The starting design was an antibody Fv, a pair of heavy and light variable domains, set against the bacterial large ribosomal subunit protein uL23.

Target sequence: MDARDILIRPLITERTTELMAEGKYVFVVAKAANKIEISKAVSDIFKVKVESVNTVNVLGKVKRMGRSIGKRSDYKKAIVKLAAGETIEFFEA

Starting design: VH: EVQLVESGGGLVQPGGSLRLSCAASGFTLSKYNIHWVRQAPGKGLEWVAVINERLGAIAYADSVKGRFTISADTSKNTAYLQMNSLRAEDTAVYYCARESDDSPGALGYWGQGTLVTVSS VL: DIQMTQSPSSLSASVGDRVTITCRASQDNNDNLAWYQQKPGKAPKLLIYSASTLQSGVPSRFSGSGSGTDFTLTISSLQPEDFATYYCQQSWISRLTFGQGTKVEIK

The predicted pose of the binder on its target:
């Protein structure tokens, strides 16, 4: 799986911004991606050393969509810890 | 085929501003790391900035941080470099470049460059 | 903060010569090193990536070697079209750093 297809978007919230101070960065990732693939994708795209990756599968909530009932897509997030001294800089949304 | 075309260079006085454009074709710009690299007349290559629009990531060379802003417009498949508080030492040909598919961090695709001259 | 130092700054050579250019990085960065060729008035052209991998379409007389902090670009038999300036480049935390360049001139 291509690195540019593994990382979908950064997950930037007040909580995940606090994690950046600990060297941890959170991304929404492809559901099929494993920890090894995610680690390589982060290293390739940002040119950083990855210390560890933890993943969480987040279930989509059921939502009424007009006259039908739908479910938002499940997604996978990855918490990526970089080696000491390594950072990723994001621009403001 | 992958192409990058820079535009927006010209003559500007010190303290002035200029916006460069990098129009991309043959690929989705927001998917890739897009760089600006400059070269002063008779001098070597100097990296300026990078953007990954989809991942919201940026970085700048120390020499331009606080004065230059890199951005992109996905609907136009175009990256931009907004240059403010220009100095004589910013005089250079400015290239935009895309990283190679096979070797992230290596610049496999380059535009033709656009000349920026900062002179009284 | 990675700094790149190329050696020599310039050299003169004849067609057919073996040419060696070296690049030293201030720190080891997993051999994320590229070499570029630039002719006057043109954009740089990627030759070598990952220290030793030849870019598609680049003649096999070009080769890269080295690891850690010391890297070498070799042109096994210099051709008329190889007179140009050569740059090494590394990347770290999304930043790129170029060496100062090596000009290869006709003797």
């Amino acid at each position: 799986m291509d690195a540019r297809d593994i990382l979908i978007r950064p997950l930037i919230t007040e909580r995940t911004t606090e994690l950046m101070a600990e060297g941890k960065y959170v991304f929404v990732v492809a559901k099929a991606a494993n920890k090894i693939e995610i680690s390589k994708a982060v290293s390739d795209i940002f040119k950083v050393k990855v210390e560890s990756v933890n993943t969480v599968n987040v279930l989509g909530k059921v939502k009424r969509m007009g006259r039908s009932i739908g479910k938002r897509s499940d997604y996978k997030k990855a918490i990526v810890k970089l080696a000491a001294g390594e950072t990723i800089e994001f621009f403001e949304a | 085929e992958v192409q990058l075309v820079e535009s927006g260079g010209g003559l500007v006085q010190p303290g002035g501003s200029l916006r460069l454009s990098c129009a991309a074709s043959g690929f989705t710009l927001s998917k890739y790391n897009i760089h600006w690299v400059r070269q002063a007349p008779g001098k070597g290559l100097e990296w300026v900035a990078v953007i990954n629009e989809r991942l919201g990531a940026i970085a700048y060379a120390d020499s331009v941080k606080g004065r230059f802003t890199i951005s992109a417009d996905t609907s136009k498949n175009t990256a931009y470099l907004q240059m403010n508080s220009l100095r004589a030492e910013d005089t250079a040909v400015y290239y935009c470049a895309r990283e190679s598919d096979d070797s992230p961090g290596a610049l496999g695709y380059w535009g033709q460059g656009t000349l920026v001259t900062v002179s009284s | 903060d990675i700094q790149m130092t190329q050696s020599p700054s310039s050299l003169s050579a004849s067609v057919g010569d073996r040419v060696t250019i070296t690049c030293r990085a201030s720190q080891d960065n997993n051999d994320n090193l590229a070499w570029y060729q630039q002719k006057p008035g043109k954009a740089p052209k990627l030759l070598i990536y990952s220290a030793s991998t030849l870019q598609s379409g680049v003649p096999s007389r070009f080769s890269g070697s080295g690891s850690g902090t010391d890297f070498t670009l070799t042109i096994s038999s210099l051709q008329p079209e190889d007179f140009a300036t050569y740059y090494c480049q590394q990347s770290w935390i999304s930043r790129l750093t170029f060496g100062q360049g090596t000009k290869v001139e006709i003797k």

All structures and binding effects described here were computed, and none has been tested by experiment. Numbering runs sequentially along each chain, not by an antibody scheme. Binder residues are marked heavy or light, and unmarked residues belong to the target.

CDR-H2 lay along the target strand containing E89 and F91, making backbone hydrogen bonds through heavy G56 and I58, while heavy L55 rested against L7, R9, I45 and F46. CDR-H1 and CDR-H3 met the target's N-terminal helix, with heavy K31 paired to D5 and heavy D101 to R4. CDR-L3 followed the target backbone at F46 and K47. Each trial altered the best design so far, called the parent.

Trial 1 introduced light S94->W, which was predicted to be very harmful. The serine in CDR-L3 had hydrogen-bonded to the backbone of target F46, and with tryptophan no reliable binding position emerged. A large indole probably could not fit where the chains approached so closely. The starting design remained the parent.

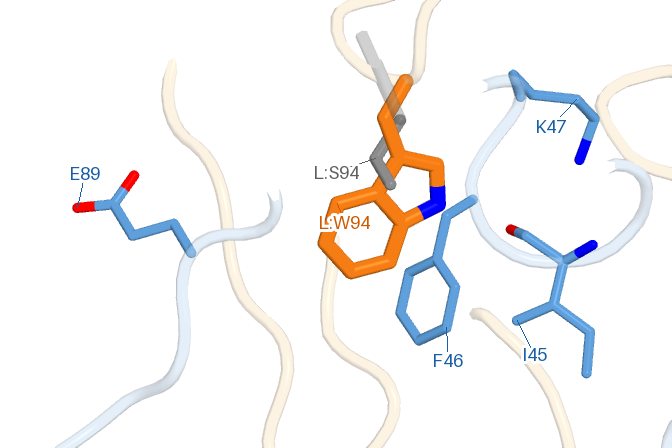
Light S94->W is overlaid on the parent's pose near target I45, F46 and K47, with the old side chain gray, the new one orange and target residues blue. Dashes in these pictures mark polar contacts in a single prediction; the discussion ignores those that don't recur across predictions.

In trial 2, heavy E99->W was expected to give a much weaker binder and was discarded. This CDR-H3 glutamate had formed a salt bridge with target K47, whereas the variant could not be placed with confidence. Losing the charge, adding bulk, or both may have been responsible.

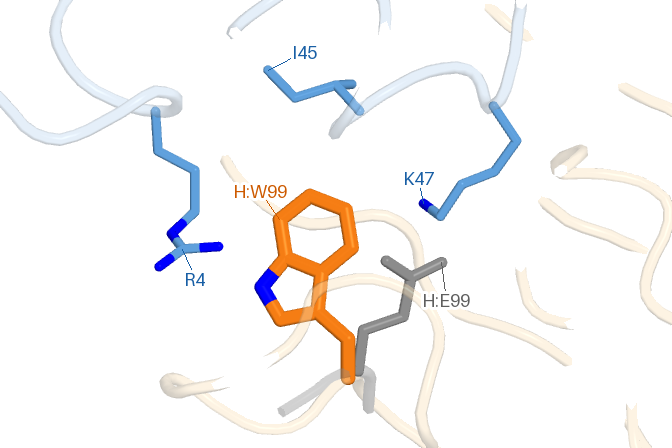
Heavy E99->W is overlaid on the parent's pose beside target R4, I45 and K47.

Trial 3 combined heavy K31->R with heavy A57->F, and the pair was predicted to stabilize the complex. Arginine in CDR-H1 preserved the salt bridge to target D5. In CDR-H2, phenylalanine lay against F46 as alanine had, presumably covering more of its nonpolar ring. Although heavy D101 lost a backbone hydrogen bond to R4, this design became the parent. Neither substitution was tried alone, so the credit could not be divided.

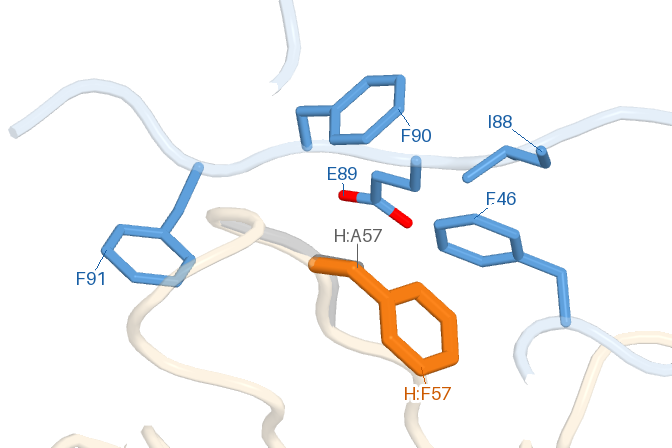
Heavy A57->F is shown with target F46 and the stretch from I88 to F91.

Heavy G56->N and heavy F57->D, made together in trial 4, were predicted to destabilize the complex severely. The parent had a backbone hydrogen bond from heavy G56 to target F91 and ring contact between heavy F57 and F46, but the variant had no dependable pose. A carboxylate is costly to bury against a nonpolar surface, which made aspartate a plausible cause, though asparagine may have contributed. The pair was dropped.

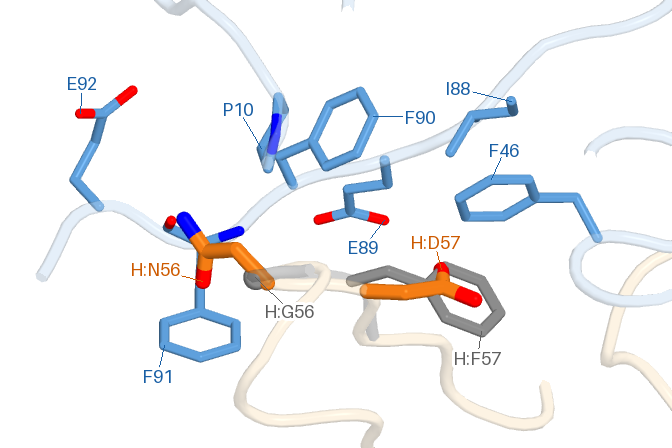
Heavy G56->N and F57->D are overlaid on the parent's pose near target P10, F46 and F91.

Trial 5 tested heavy G105->Y in CDR-H3, and the variant was expected to be a far weaker binder. Glycine had only grazed target K47, while tyrosine lay against it, and heavy E99 and D101 gained a salt bridge and a backbone hydrogen bond, respectively, with R4. These gains did not explain the result. The loop may have needed glycine's small size or backbone freedom, and the parent retained it.

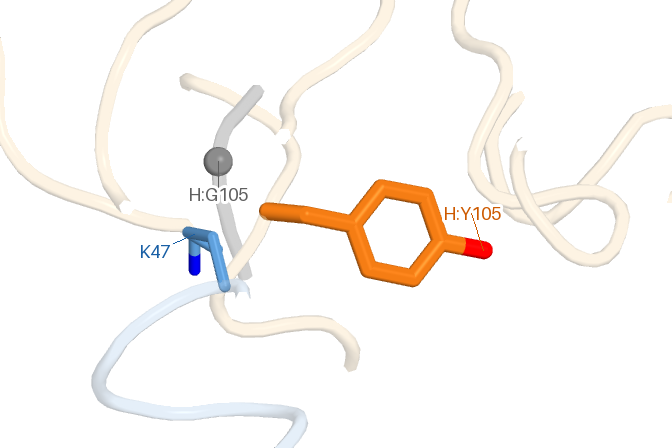
Heavy G105->Y is shown beside target K47.

Light N32->I, in trial 6, was predicted to be strongly harmful and was not kept. Neither side chain at this CDR-L1 position made a consistent contact with the target, so the interface offered no direct explanation. A branched, nonpolar residue might have disturbed the neighboring loops.

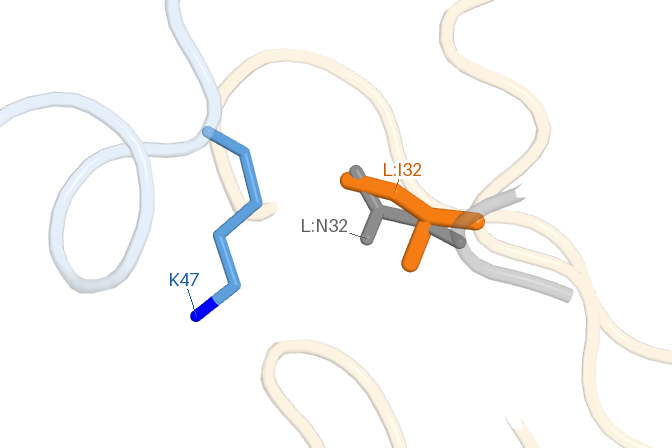
Light N32->I is shown near target K47.

Trial 7 paired heavy L55->I with light S91->M, a combination predicted to destabilize the complex greatly. Isoleucine still reached target L7 and F46 but lost leucine's contacts with R9 and I45. Methionine in CDR-L3 touched K47, as serine had. Branching closer to the backbone may have spoiled the fit at heavy position 55, although methionine could also have been at fault. The parent was unchanged.

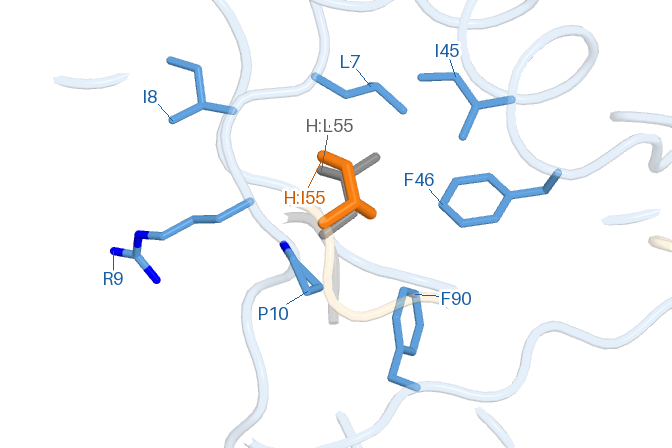
Heavy L55->I is shown among target L7, R9, I45 and F46.

In trial 8, light W92->D and light I93->K were expected to yield a much weaker binder. The CDR-L3 tryptophan had brushed target K47 and E86, and aspartate brought a negative charge close to E86. Lysine made a backbone hydrogen bond with K47 but gave up isoleucine's contact with V48, and the binder shifted on the target. Repulsion and lost nonpolar contact were both plausible causes. Neither substitution was carried forward.

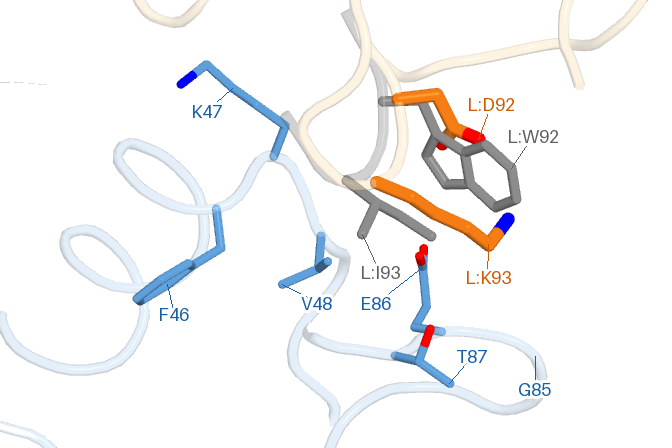
Light W92->D and I93->K are shown with target K47, V48 and E86.

Heavy L55->W and heavy P104->D made up trial 9 and were predicted to be very harmful together. No trustworthy pose was found, so the pair was set aside. Tryptophan may have been too large for leucine's place among target L7, R9, I45 and F46. Aspartate in CDR-H3 replaced a proline that had rested on D44, risking repulsion between like charges.

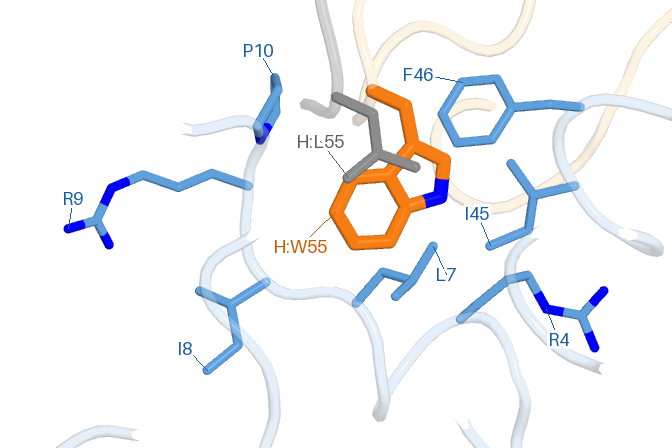
Heavy L55->W is shown near target L7, R9, I45 and F46.

Trial 10 joined heavy N33->D to heavy P104->T, and a large destabilization was predicted. In the parent, the CDR-H1 asparagine hydrogen-bonded to the backbone of target I45 and the proline touched D44. The variant's position was uncertain, and it was rejected. Aspartate lacks asparagine's ability to donate a side-chain hydrogen bond, which may have mattered, but its effect could not be separated from threonine's.

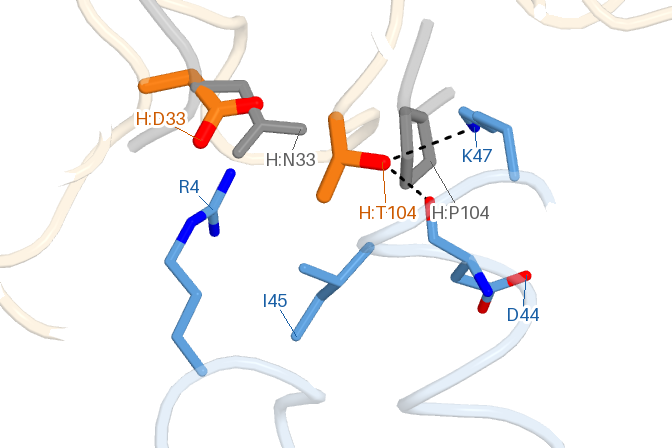
Heavy N33->D and P104->T are shown near target R4, D44, I45 and K47.

Trial 11 made heavy N33->M alone, which was expected to produce a far weaker binder. Methionine could not reproduce the amide's hydrogen bond to the I45 backbone, and again no reliable pose emerged. Together with trial 10, this suggested that the site suited a short side chain able to donate a hydrogen bond. Asparagine stayed.

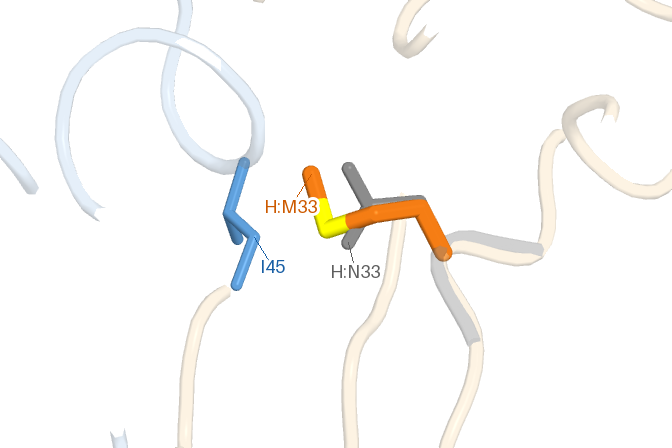
Heavy N33->M is overlaid on the parent's pose next to target I45.

Light S91->Q, in trial 12, was predicted to be harmful, though less so than the earlier losses. Serine's contact with target K47 gave way to a hydrogen bond involving the backbone, and light S94 gained contact with K47. These changes did not account for the decline. An added hydrogen bond need not pay for itself, since polar groups must shed water to form it. The parent kept its serine.

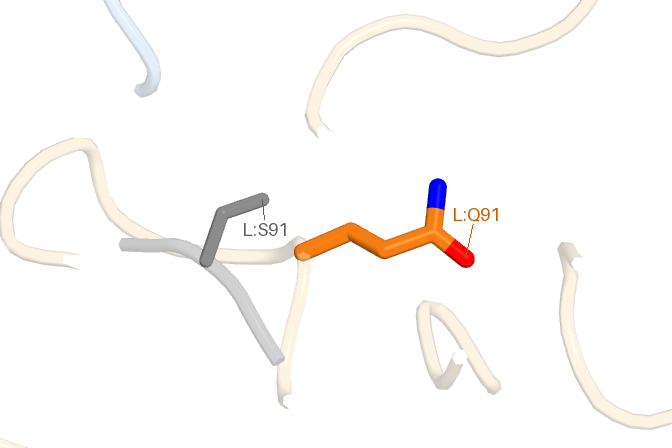
Light S91->Q is shown with the parent laid onto the new pose and no target residue close enough to be drawn.

In trial 13, heavy P104->F was expected to give a stronger binder. Proline had touched only target D44, whereas phenylalanine lay against A3, R4, D44 and I45 and made a backbone hydrogen bond to K47. The ring apparently filled space between the two target helices. Elsewhere, heavy R31 gained a salt bridge with D2, heavy D101 recovered its backbone hydrogen bond to R4, and light N32 hydrogen-bonded to K47. This variant became the parent.

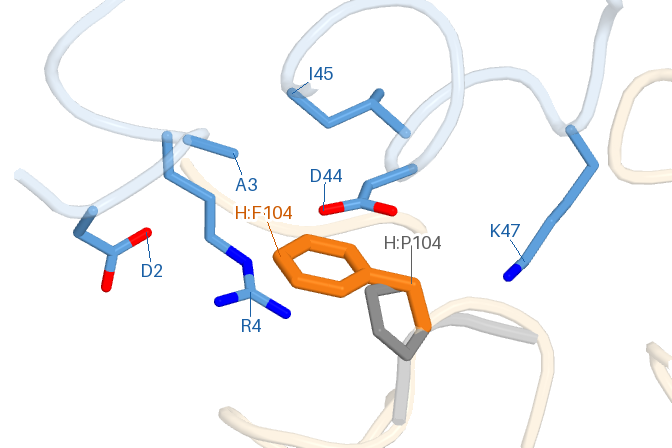
Heavy P104->F is shown among target A3, R4, D44, I45 and K47.

Trial 14 combined heavy L55->E with heavy G56->N and was predicted to destabilize the complex sharply. Leucine's nonpolar contacts and glycine's backbone bond to target F91 gave way to a model with no settled pose. Burying glutamate near L7, I45 and F46 was probably unfavorable. Asparagine had also featured in trial 4, but never alone, so its role remained unclear. Both substitutions were discarded.

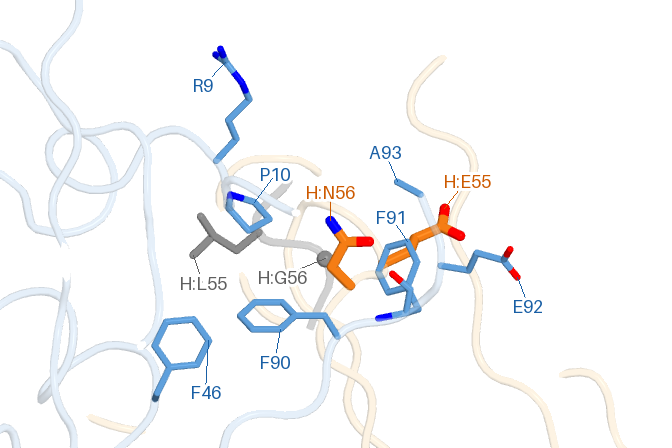
Heavy L55->E and G56->N are overlaid on the parent's pose near target R9, P10, F46 and F91.

Light S91->A, in trial 15, was predicted to be harmless but brought no gain. Serine had made only slight contact with target K47 in this parent, and alanine rested against it. The hydroxyl therefore seemed dispensable, and the parent was left as it was.

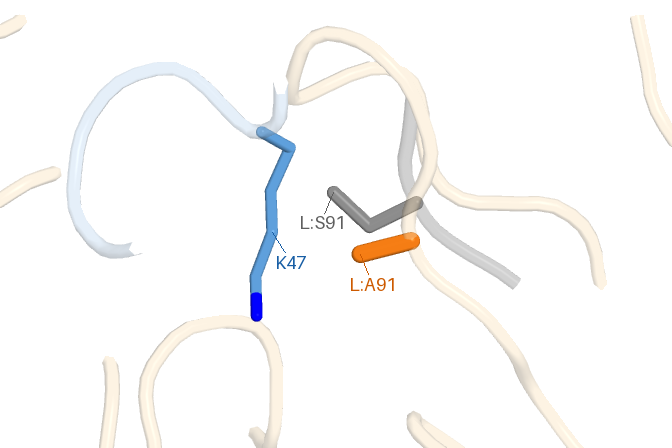
Light S91->A is shown beside target K47.

Trial 16 introduced heavy G56->L, which was predicted to be helpful. Leucine preserved the backbone hydrogen bond with target F91 and added side-chain contact with P10, F90 and F91. The position evidently had room for a side chain, and a nonpolar one probably suited these rings better than asparagine had. The leucine variant became the parent.

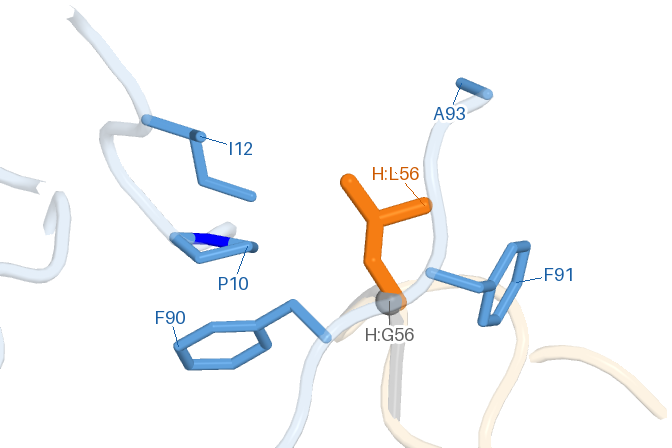
Heavy G56->L is shown with target P10, F90 and F91.

In trial 17, heavy F104->Q and light S91->R were together predicted to leave binding about the same. Glutamine gave up the ring's broad contact and only skimmed target D44. Arginine formed a salt bridge with D44 and a hydrogen bond to the S43 backbone, although it lay against the like-charged K47. Heavy E99 and D101 gained salt bridges with K47 and R4, respectively. Heavy R31 lost D2 and came near the positive R4, heavy S100 lost its bond to R4, and light I93 lost contact with V48. New polar interactions may have offset the losses, but the parent was retained.

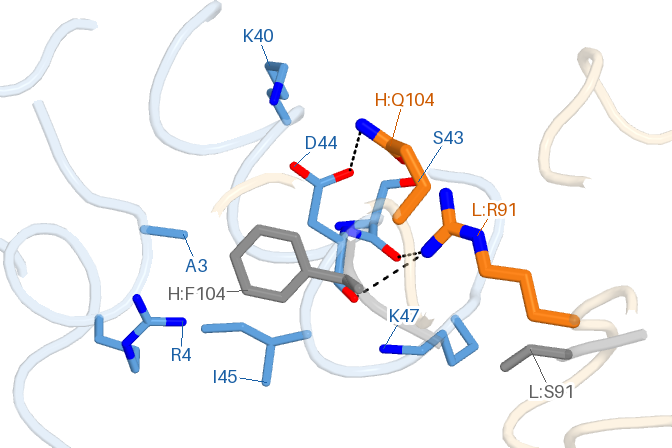
Heavy F104->Q and light S91->R are shown with target R4, S43, D44 and K47.

The best design overall came from trial 16. It carried heavy K31->R, G56->L, A57->F and P104->F with an unchanged light chain. Its interface was modeled with confidence, and it was expected to be a much stronger binder than the starting design.

Final design: VH: EVQLVESGGGLVQPGGSLRLSCAASGFTLSRYNIHWVRQAPGKGLEWVAVINERLLFIAYADSVKGRFTISADTSKNTAYLQMNSLRAEDTAVYYCARESDDSFGALGYWGQGTLVTVSS VL: DIQMTQSPSSLSASVGDRVTITCRASQDNNDNLAWYQQKPGKAPKLLIYSASTLQSGVPSRFSGSGSGTDFTLTISSLQPEDFATYYCQQSWISRLTFGQGTKVEIK

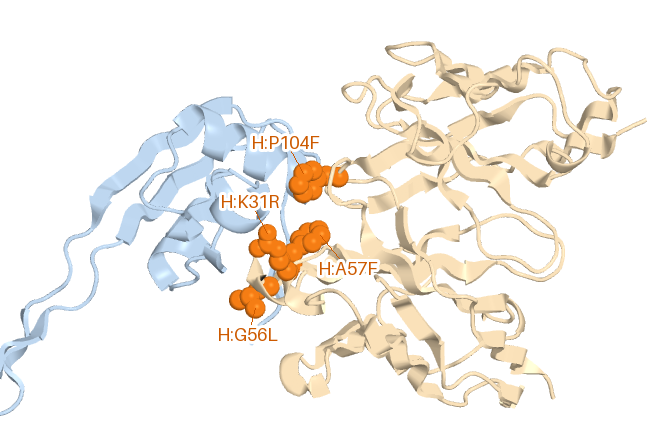
The whole final complex is shown with the target pale blue, the binder pale orange and the side chains that differ from the start as orange spheres.

For this target, the predictions favored nonpolar side chains arranged around a framework of backbone hydrogen bonds. In CDR-H2, this meant leucine at heavy 55 against L7, R9, I45 and F46, leucine at heavy 56 against P10, F90 and F91, and phenylalanine at heavy 57 against F46 and I88, with backbone pairing to E89 and F91 preserved. At heavy 104, an aromatic ring between the helices was favored over proline, although glutamine there with arginine at light 91 did about as well. The polar sites favored a positive residue at heavy 31 for D2 and D5, asparagine at heavy 33 for the I45 backbone, and serine at light 94 for the F46 backbone. Light W92 and I93 covered E86 and V48.

The predictions disfavored bulky rings at light 94, heavy 99 and heavy 105, isoleucine at light 32 and glutamine at light 91. Less certainly, because the substitutions came in pairs, they also disfavored replacing heavy L55 and placing acidic side chains against F46, D44 or E86.